Single-residue replacements in a minibinder against Blepharisma stoltei beta-galactosidase

The starting design was a 63-residue minibinder that laid two strands and a helix across a largely beta-strand surface of beta-galactosidase from Blepharisma stoltei. All structures and binding outcomes described here were computed, and none was measured experimentally.

Target sequence, possibly a single domain of the enzyme: MRQYFVLVALLAFLSPASAGYLEVVSDESWTVEGRNYIGNAVGTWVHSLWASVPGAKWIWKSYLIENPTAEESYAFQKEFNVAGFPTSSFLTFSADNSYAIFLNGNFIGASQDLAYGGRKTVTFDLLSRTIQGRNVVQVVVLNWAQAGSGVYDNPAGLLFKLAITYN

Starting binder sequence: MKRDVDFAAITKSKSGDKIHFKLEFRRVYDDGRTLTIVADSVLTEDQFDIIILLLEALLDPPE

Predicted structure:
């Protein structure tokens, strides 16, 4: 009987971990929607000072931006499925310039002051807003106007990596 | 690509330093795709101002 209890405890200890893992990264699978535009996201030219996150691409509606005579906003959307009950959900994010993030109809965060547009990341804990099954994340990014700028003077984009564990 | 229908309803209610924000934003494009953003949240004034700026740039053409 005592060896039986030890064996049961060992089997319980050796049970497979129930956690699954999912990464949602910014890439060309995201849809992008603007005032008079809809399409898929495109990997951007990456400013040398912009942050990087393994597995995620900087995305915008185009590789380069020419002569932005007016402010332009684009909504980037991604749907993803979480196969089990979420146990952690951490977003690493960056954008140039201003942004707002929504997950499943919940506001996550926004910034209007970009002294470090694209140059560093911020982190969000999204566990309370991540659900089992279908999730929809939306990121709205505004690029400021800079009439007459060259293609390397006013880059825009977002960088997104959401790491989720689930049971 | 052109949009056929836009709808935006925003309510703002201020309590102290916080803004109770409700958003229903819907857009339908020529190819049948839709953009829907629905939110019900508590924001700071700065966060509300950023969201309004971002959404205005989506909805209205520049003057």
């Amino acid at each position: 009987m005592r060896q039986y209890f030890v064996l049961v405890a060992l089997l319980a200890f050796l049970s497979p971990a129930s956690a699954g893992y999912l990464e949602v990264v910014s890439d060309e699978s995201w849809t992008v929607e603007g005032r008079n535009y809809i399409g898929n996201a495109v990997g951007t030219w990456v400013h040398s000072l912009w942050a990087s996150v393994p597995g995620a691409k900087w995305i915008w509606k185009s590789y380069l931006i020419e002569n932005p005579t007016a402010e332009e906003s684009y909504a980037f959307q991604k749907e993803f499925n979480v196969a089990g009950f979420p146990t952690s959900s951490f977003l690493t994010f960056s954008a140039d310039n201003s942004y707002a993030i929504f997950l499943n109809g919940n506001f996550i965060g926004a910034s209007q002051d970009l002294a470090y547009g694209g140059r560093k990341t911020v982190t969000f804990d999204l566990l309370s807003r991540t659900i089992q099954g279908r999730n929809v994340v939306q990121v709205v990014v505004l690029n400021w106007a800079q009439a007459g700028s060259g293609v390397y003077d006013n880059p825009a984009g977002l960088l997104f990596k959401l790491a989720i564990t689930y049971n | 690509m052109k949009r056929d229908v836009d709808f935006a309803a925003i309510t703002k209610s201020k309590s102290g330093d916080k803004i109770h924000f409700k958003l229903e934003f819907r857009r339908v494009y020529d190819d049948g795709r839709t953009l829907t953003i629905v939110a019900d949240s508590v924001l700071t004034e700065d966060q509300f101002d950023i969201i309004i700026l971002l959404l205005e740039a989506l909805l209205d053409p520049p003057e």

The binder's second strand brought Arg27 and Tyr29 to the patch around target Glu33, Gly34 and Ile38, and its third strand ran over target Phe102 and Phe107. Along the binder helix, Gln47 and Ile51 met target Phe107, Ile50 lay against target Ala110 to Gln112, Leu54 against target Ser98 to Ala100, Val140 and Leu142, and Leu58 against target Gly34, Ser73 and Tyr74. Both ends of the binder approached target Arg35. Each candidate carried one replacement in the parent sequence, meaning the best binder at that point, and was compared with it.

The Tyr29His candidate was expected to bind more strongly than the parent sequence. In the second strand, tyrosine had hydrogen-bonded to the backbone of target Gly34. Histidine still rested against target Glu33 and Ile38 but bonded to Glu33 instead, suggesting that the smaller ring was well placed for this acidic neighbour. The replacement was carried forward.

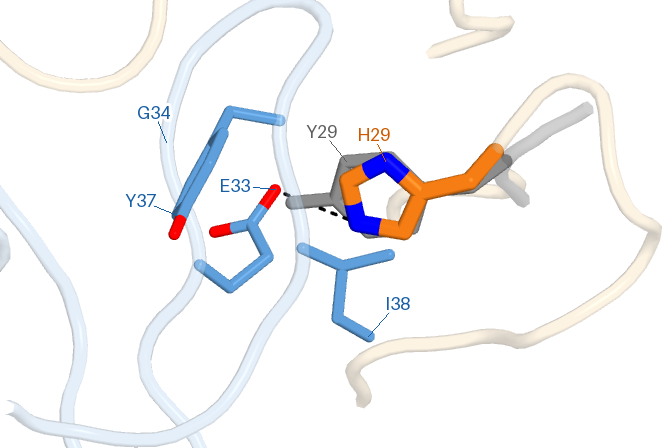
Tyr29His, with the old side chain in gray, the new one in orange, and target Glu33, Gly34, Tyr37 and Ile38 in blue. Each close-up shows one of several predicted models, with close polar atoms joined by dashes; only those that persist from model to model count as bonds in the text.

After His29Lys, the predicted affinity was lower. Lysine kept the contact with target Ile38 and bonded to the Gly34 backbone, but despite its positive charge it lost both the hydrogen bond and the packing with Glu33. Ring shape and geometry seemed to matter more than charge, and His29 was kept.

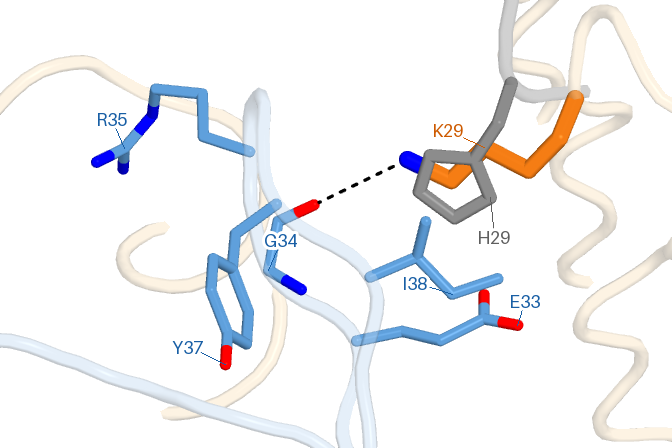
His29Lys with target Glu33, Gly34, Arg35, Tyr37 and Ile38.

Taken alone, Leu59Asp was modelled to bind about as tightly as the parent sequence. This helix leucine only grazed target Arg35, and aspartate found no lasting partner, so there was apparently little to lose or gain. The replacement was not adopted.

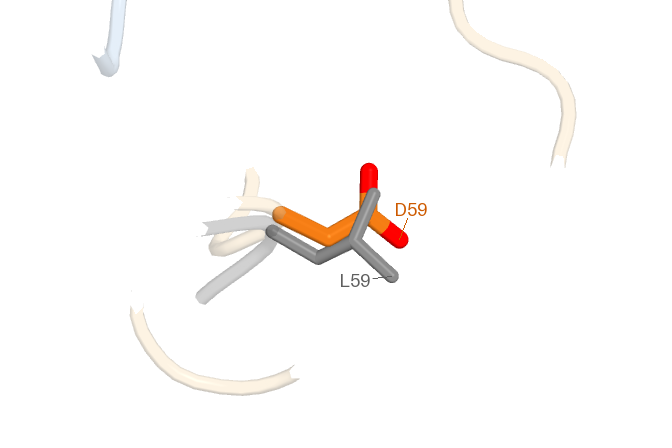
Leu59Asp, with no target residue near enough to be drawn.

For Ala57Pro, the computed outcome was a likely looser binder. Alanine had lightly brushed target Ser73 and Leu142. Proline settled against Ser73, but binder Leu58 lost its packing with target Tyr74, as did binder His29 with target Glu33. Proline lacks the amide hydrogen that a helix uses and may have distorted this turn. Ala57 stayed.

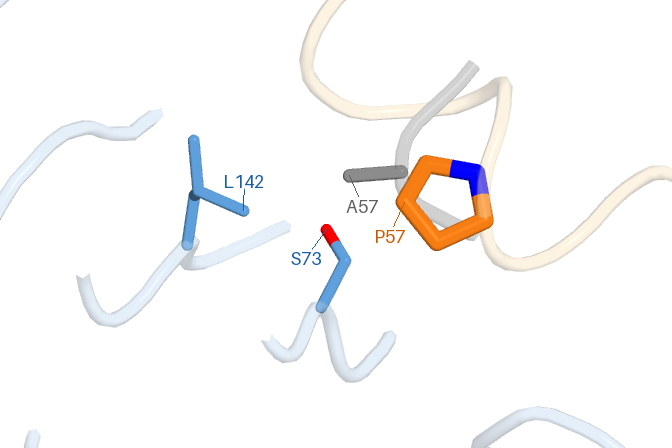
Ala57Pro beside target Ser73 and Leu142.

In the computational screen, Ile50Gln was predicted to weaken binding. From the helix, isoleucine had spanned target Ala110, Ser111 and Gln112, whereas glutamine met only Gln112. A flexible polar side chain probably covered this stretch less well than a branched nonpolar one, and the candidate was set aside.

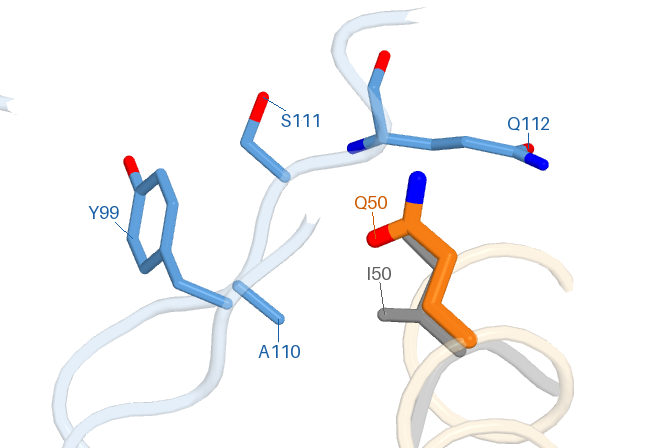
Ile50Gln with target Tyr99, Ala110, Ser111 and Gln112.

The Ile50Asp candidate was expected to bind more weakly than the parent sequence. The short, charged aspartate retained only a glancing contact with target Ser111, and a new hydrogen bond from the binder's Leu59 backbone to target Arg35 did not compensate. Both replacements here pointed to a need for nonpolar bulk, and Ile50 remained.

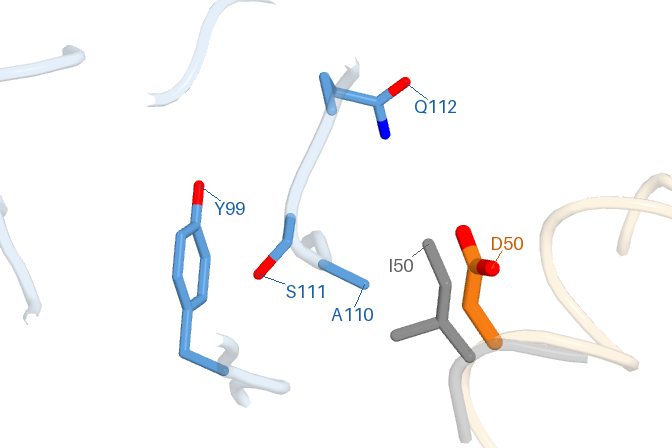
Ile50Asp with target Tyr99, Ala110, Ser111 and Gln112.

After Leu54Lys, the predicted affinity was far lower. Leucine had reached from the middle of the helix into a largely nonpolar site formed by target Ser98, Tyr99, Ala100 and Leu142. The lysine candidate could not be placed reliably on the target, so the cost of burying a charge was only a plausible explanation. It was discarded.

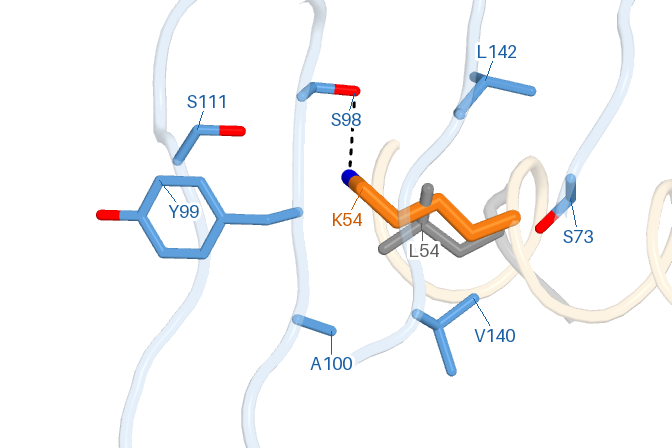
Leu54Lys among target Ser73, Ser98, Tyr99, Ala100, Val140 and Leu142.

On its own, Leu54Arg was modelled to bind far less tightly than the parent sequence. Again no dependable bound arrangement emerged from which to read new contacts. The result supported the inference that the site around target Ala100 and Leu142 poorly accommodated a long, charged side chain, and Leu54 was kept.

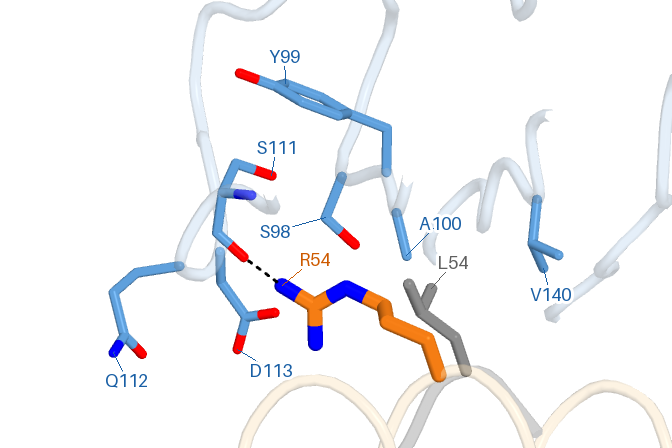
Leu54Arg with target Ser98, Tyr99, Ala100, Ser111, Gln112, Asp113 and Val140.

For Arg33His, the computed outcome was a likely tighter binder. Arginine in the binder's third strand had leaned on target Ile38, and histidine preserved that contact while adding one with target Thr31. The compact ring may have fitted this edge of the site more neatly. The replacement joined Tyr29His in the parent sequence.

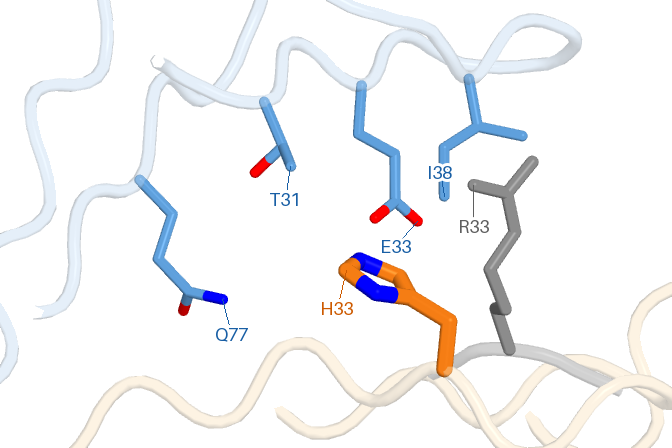
Binder Arg33His with target Thr31, Glu33, Ile38 and Gln77.

In the screen, Ala57Val was predicted to strengthen binding. In this parent, alanine touched target Ser73 and bonded through its backbone to target Arg35. Valine lay against target Glu71, Glu72, Ser73 and Leu142, probably filling spare room without proline's backbone constraint. Elsewhere, binder Asp4 gained a salt bridge to target Arg35 and hydrogen bonds with Asn36, while a few contacts lapsed, including a salt bridge from binder Arg27 to target Glu33. The replacement was carried forward.

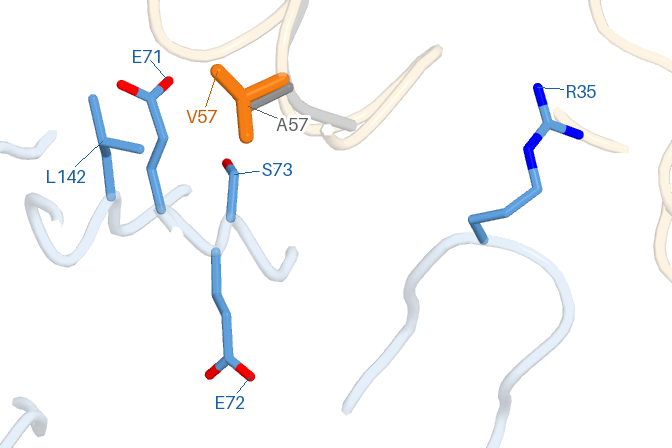
Ala57Val with target Arg35, Glu71, Glu72, Ser73 and Leu142.

The Leu54Pro candidate was expected to bind much more weakly than the parent sequence. Its backbone still bonded to target Ser73, but a contact with Val140 was all that replaced leucine's packing against Ser98, Tyr99, Ala100 and Leu142. Salt bridges from binder Asp4 and Asp6 to target Arg35 also disappeared. Proline probably underfilled the site and strained the helix, and it was rejected.

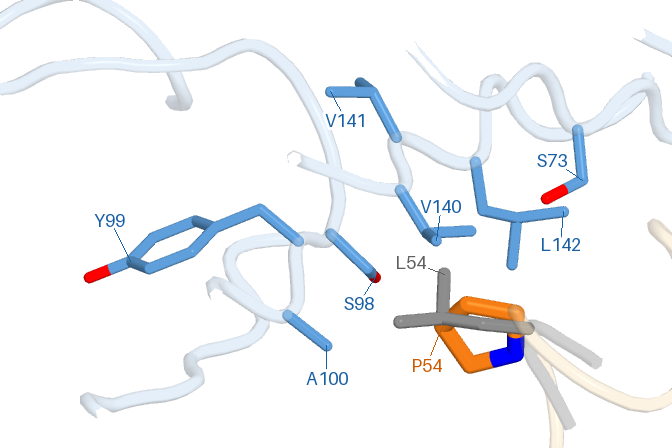
Leu54Pro among target Ser73, Ser98, Tyr99, Ala100, Val140 and Leu142.

After Gln47Glu, the predicted affinity was much lower. Both side chains reached from the helix to target Phe107, but with glutamate, binder Asp4 lost its bonds to target Arg35 and Asn36. A negative charge beside an aromatic ring may have been unfavorable, although the local contacts did not explain so large an effect. Gln47 was retained.

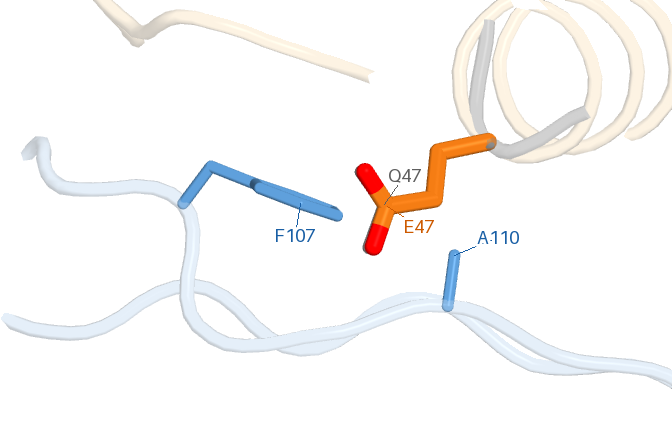
Gln47Glu beside target Phe107 and Ala110.

Taken alone, Asp40Lys was modelled to bind less tightly than the parent sequence. Either residue at this third-strand position scarcely reached target Gly105. Target Arg35 lost its salt bridges with binder Asp4 and Asp6 and gained one with binder Asp60, but these distant shifts offered no clear explanation. Asp40 stayed.

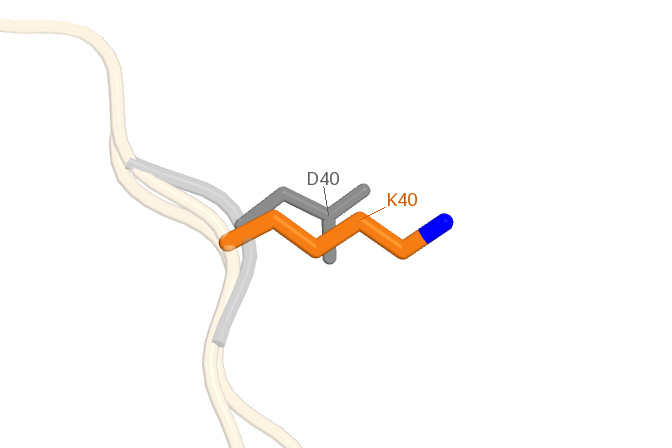
Asp40Lys, with no target residue near enough to be drawn.

For Leu58Tyr, the computed outcome was a likely much looser binder. Tyrosine kept the helix leucine's contacts with target Ser73, Tyr74 and Ala75, extended to Glu33 and Gly34, and hydrogen-bonded to Glu33. However, binder Asp4 lost a hydrogen bond to target Asn36, binder Asp6 its bridge to target Arg35, and binder Leu23 its contact with target Phe102. The larger ring may have won local contacts at the expense of the overall fit, and it was not adopted.

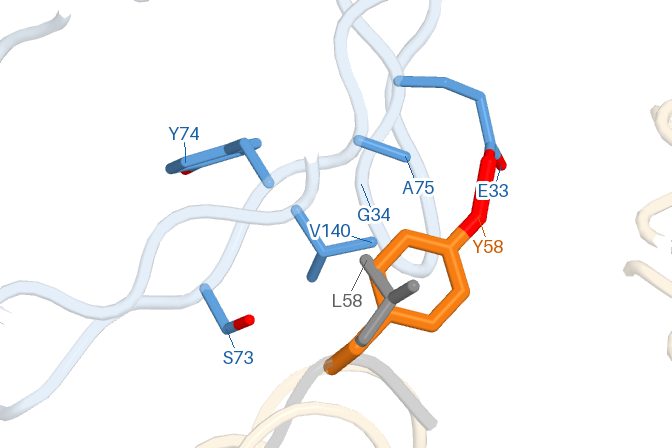
Leu58Tyr with target Glu33, Gly34, Ser73, Tyr74, Ala75 and Val140.

In the screen, Pro61Gln was predicted to leave binding about unchanged. Proline in the binder's tail had rested on target Arg35, whereas glutamine bonded to the backbone of target Ser73 and lay against Tyr74. These gains may have offset the loss of the salt bridges from binder Asp4 and Asp6 to target Arg35. The parent sequence kept Pro61.

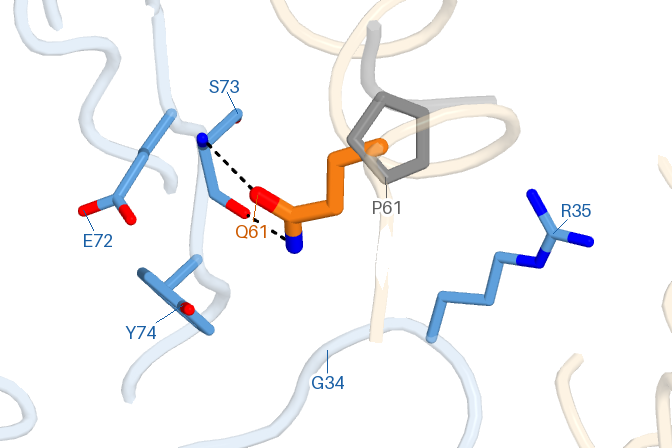
Pro61Gln with target Gly34, Arg35, Glu72, Ser73 and Tyr74.

The Pro61Tyr candidate was expected to bind far more weakly than the parent sequence. Tyrosine only skimmed target Arg35, and binder Asp4 lost its bonds to target Arg35 and Asn36. Unlike glutamine, the bulky ring appeared to unsettle this region without supplying contacts in return, and it was set aside.

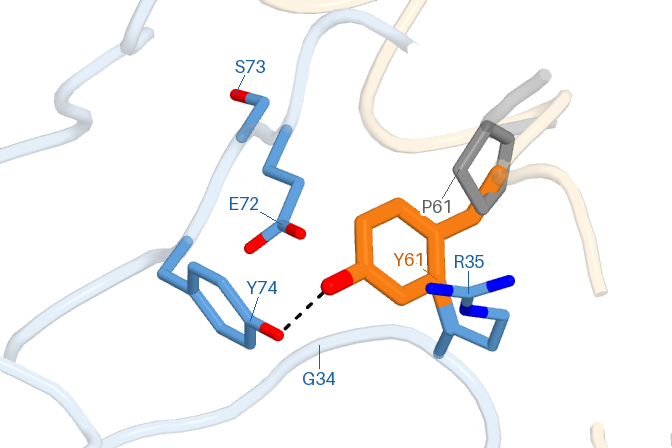
Pro61Tyr with target Gly34, Arg35, Glu72, Ser73 and Tyr74.

After Arg27Gly, the predicted affinity was far lower. This second-strand arginine had bonded to the backbone of target Gly34 and lain against Gly34 and Arg35. Glycine made no stable contact, and binder Asp4 again parted from target Arg35 and Asn36. Arginine's contacts apparently outweighed any repulsion from target Arg35, and glycine may also have loosened the strand. Arg27 remained.

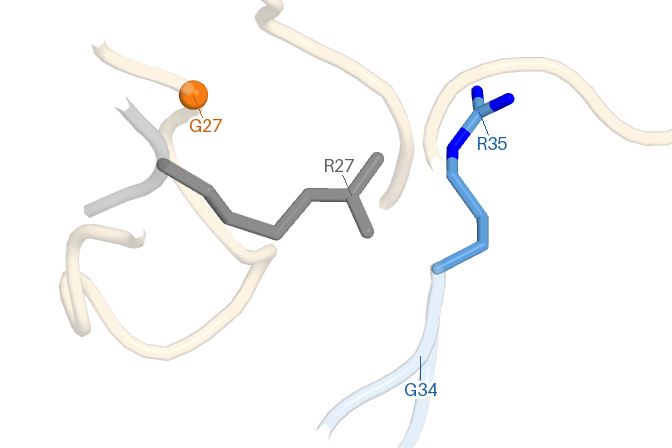
Arg27Gly beside target Gly34 and Arg35.

On its own, Asp4Leu was modelled to bind less tightly than the parent sequence. Aspartate in the binder's N-terminal loop had formed a salt bridge with target Arg35 and hydrogen bonds with Asn36, while leucine held no persistent contact. New contacts from binder Met1, Arg3 and Arg27 did not make up the difference, suggesting that this target loop preferred a polar, acidic partner. Asp4 was kept.

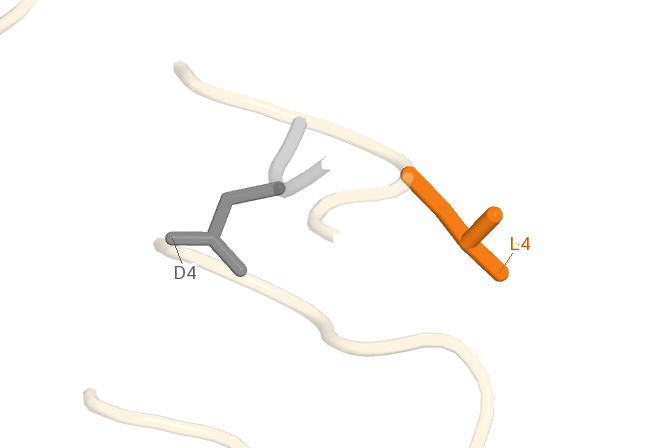
Asp4Leu, with the old binder laid onto the new pose and no target residue near enough to be drawn.

The best design overall was Tyr29His + Arg33His + Ala57Val. It was predicted to bind far better than the starting design, and its interface was modelled with confidence.

Final binder sequence: MKRDVDFAAITKSKSGDKIHFKLEFRRVHDDGHTLTIVADSVLTEDQFDIIILLLEVLLDPPE

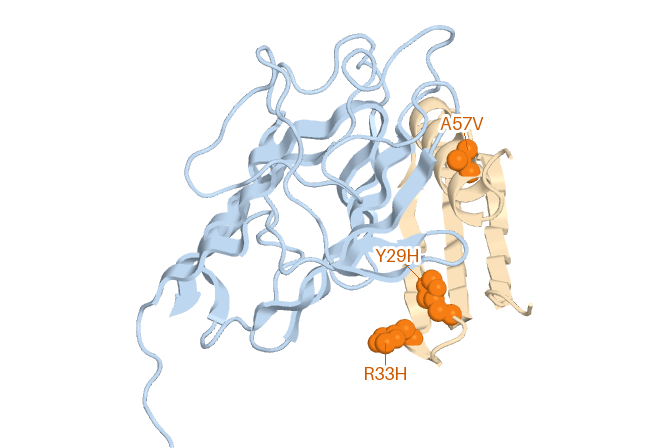
The final complex, with the target in pale blue, the binder in pale orange, and side chains that differ from the start as orange spheres.

Taken together, the predictions favored a binder helix with a nonpolar face of closely matched size. That meant leucine at position 54 for the site around target Ala100 and Leu142, isoleucine at 50 along target Ala110 to Gln112, valine at 57 against target Glu71 to Ser73, and leucine at 58 over target Ser73 to Ala75. Neutral glutamine was preferred to glutamate at binder position 47, beside target Phe107. The third-strand residues covering target Phe102 and Phe107 stayed at the interface but were never varied.

Around target Glu33 to Ile38, the predictions favored specific polar side chains on the binder: histidines at 29 and 33, arginine at 27 to reach the target's Gly34 backbone, and aspartate at 4 to meet its Arg35 and Asn36. Binder position 59 tolerated aspartate, and 61 tolerated glutamine. The predictions argued against positive charge at 54, proline at 54 or 57, polar residues at 50, tyrosine at 58 or 61, glycine at 27, leucine at 4, and lysine at 29 or 40. Added local contacts were not enough in themselves, and were best judged alongside what happened across the rest of the interface.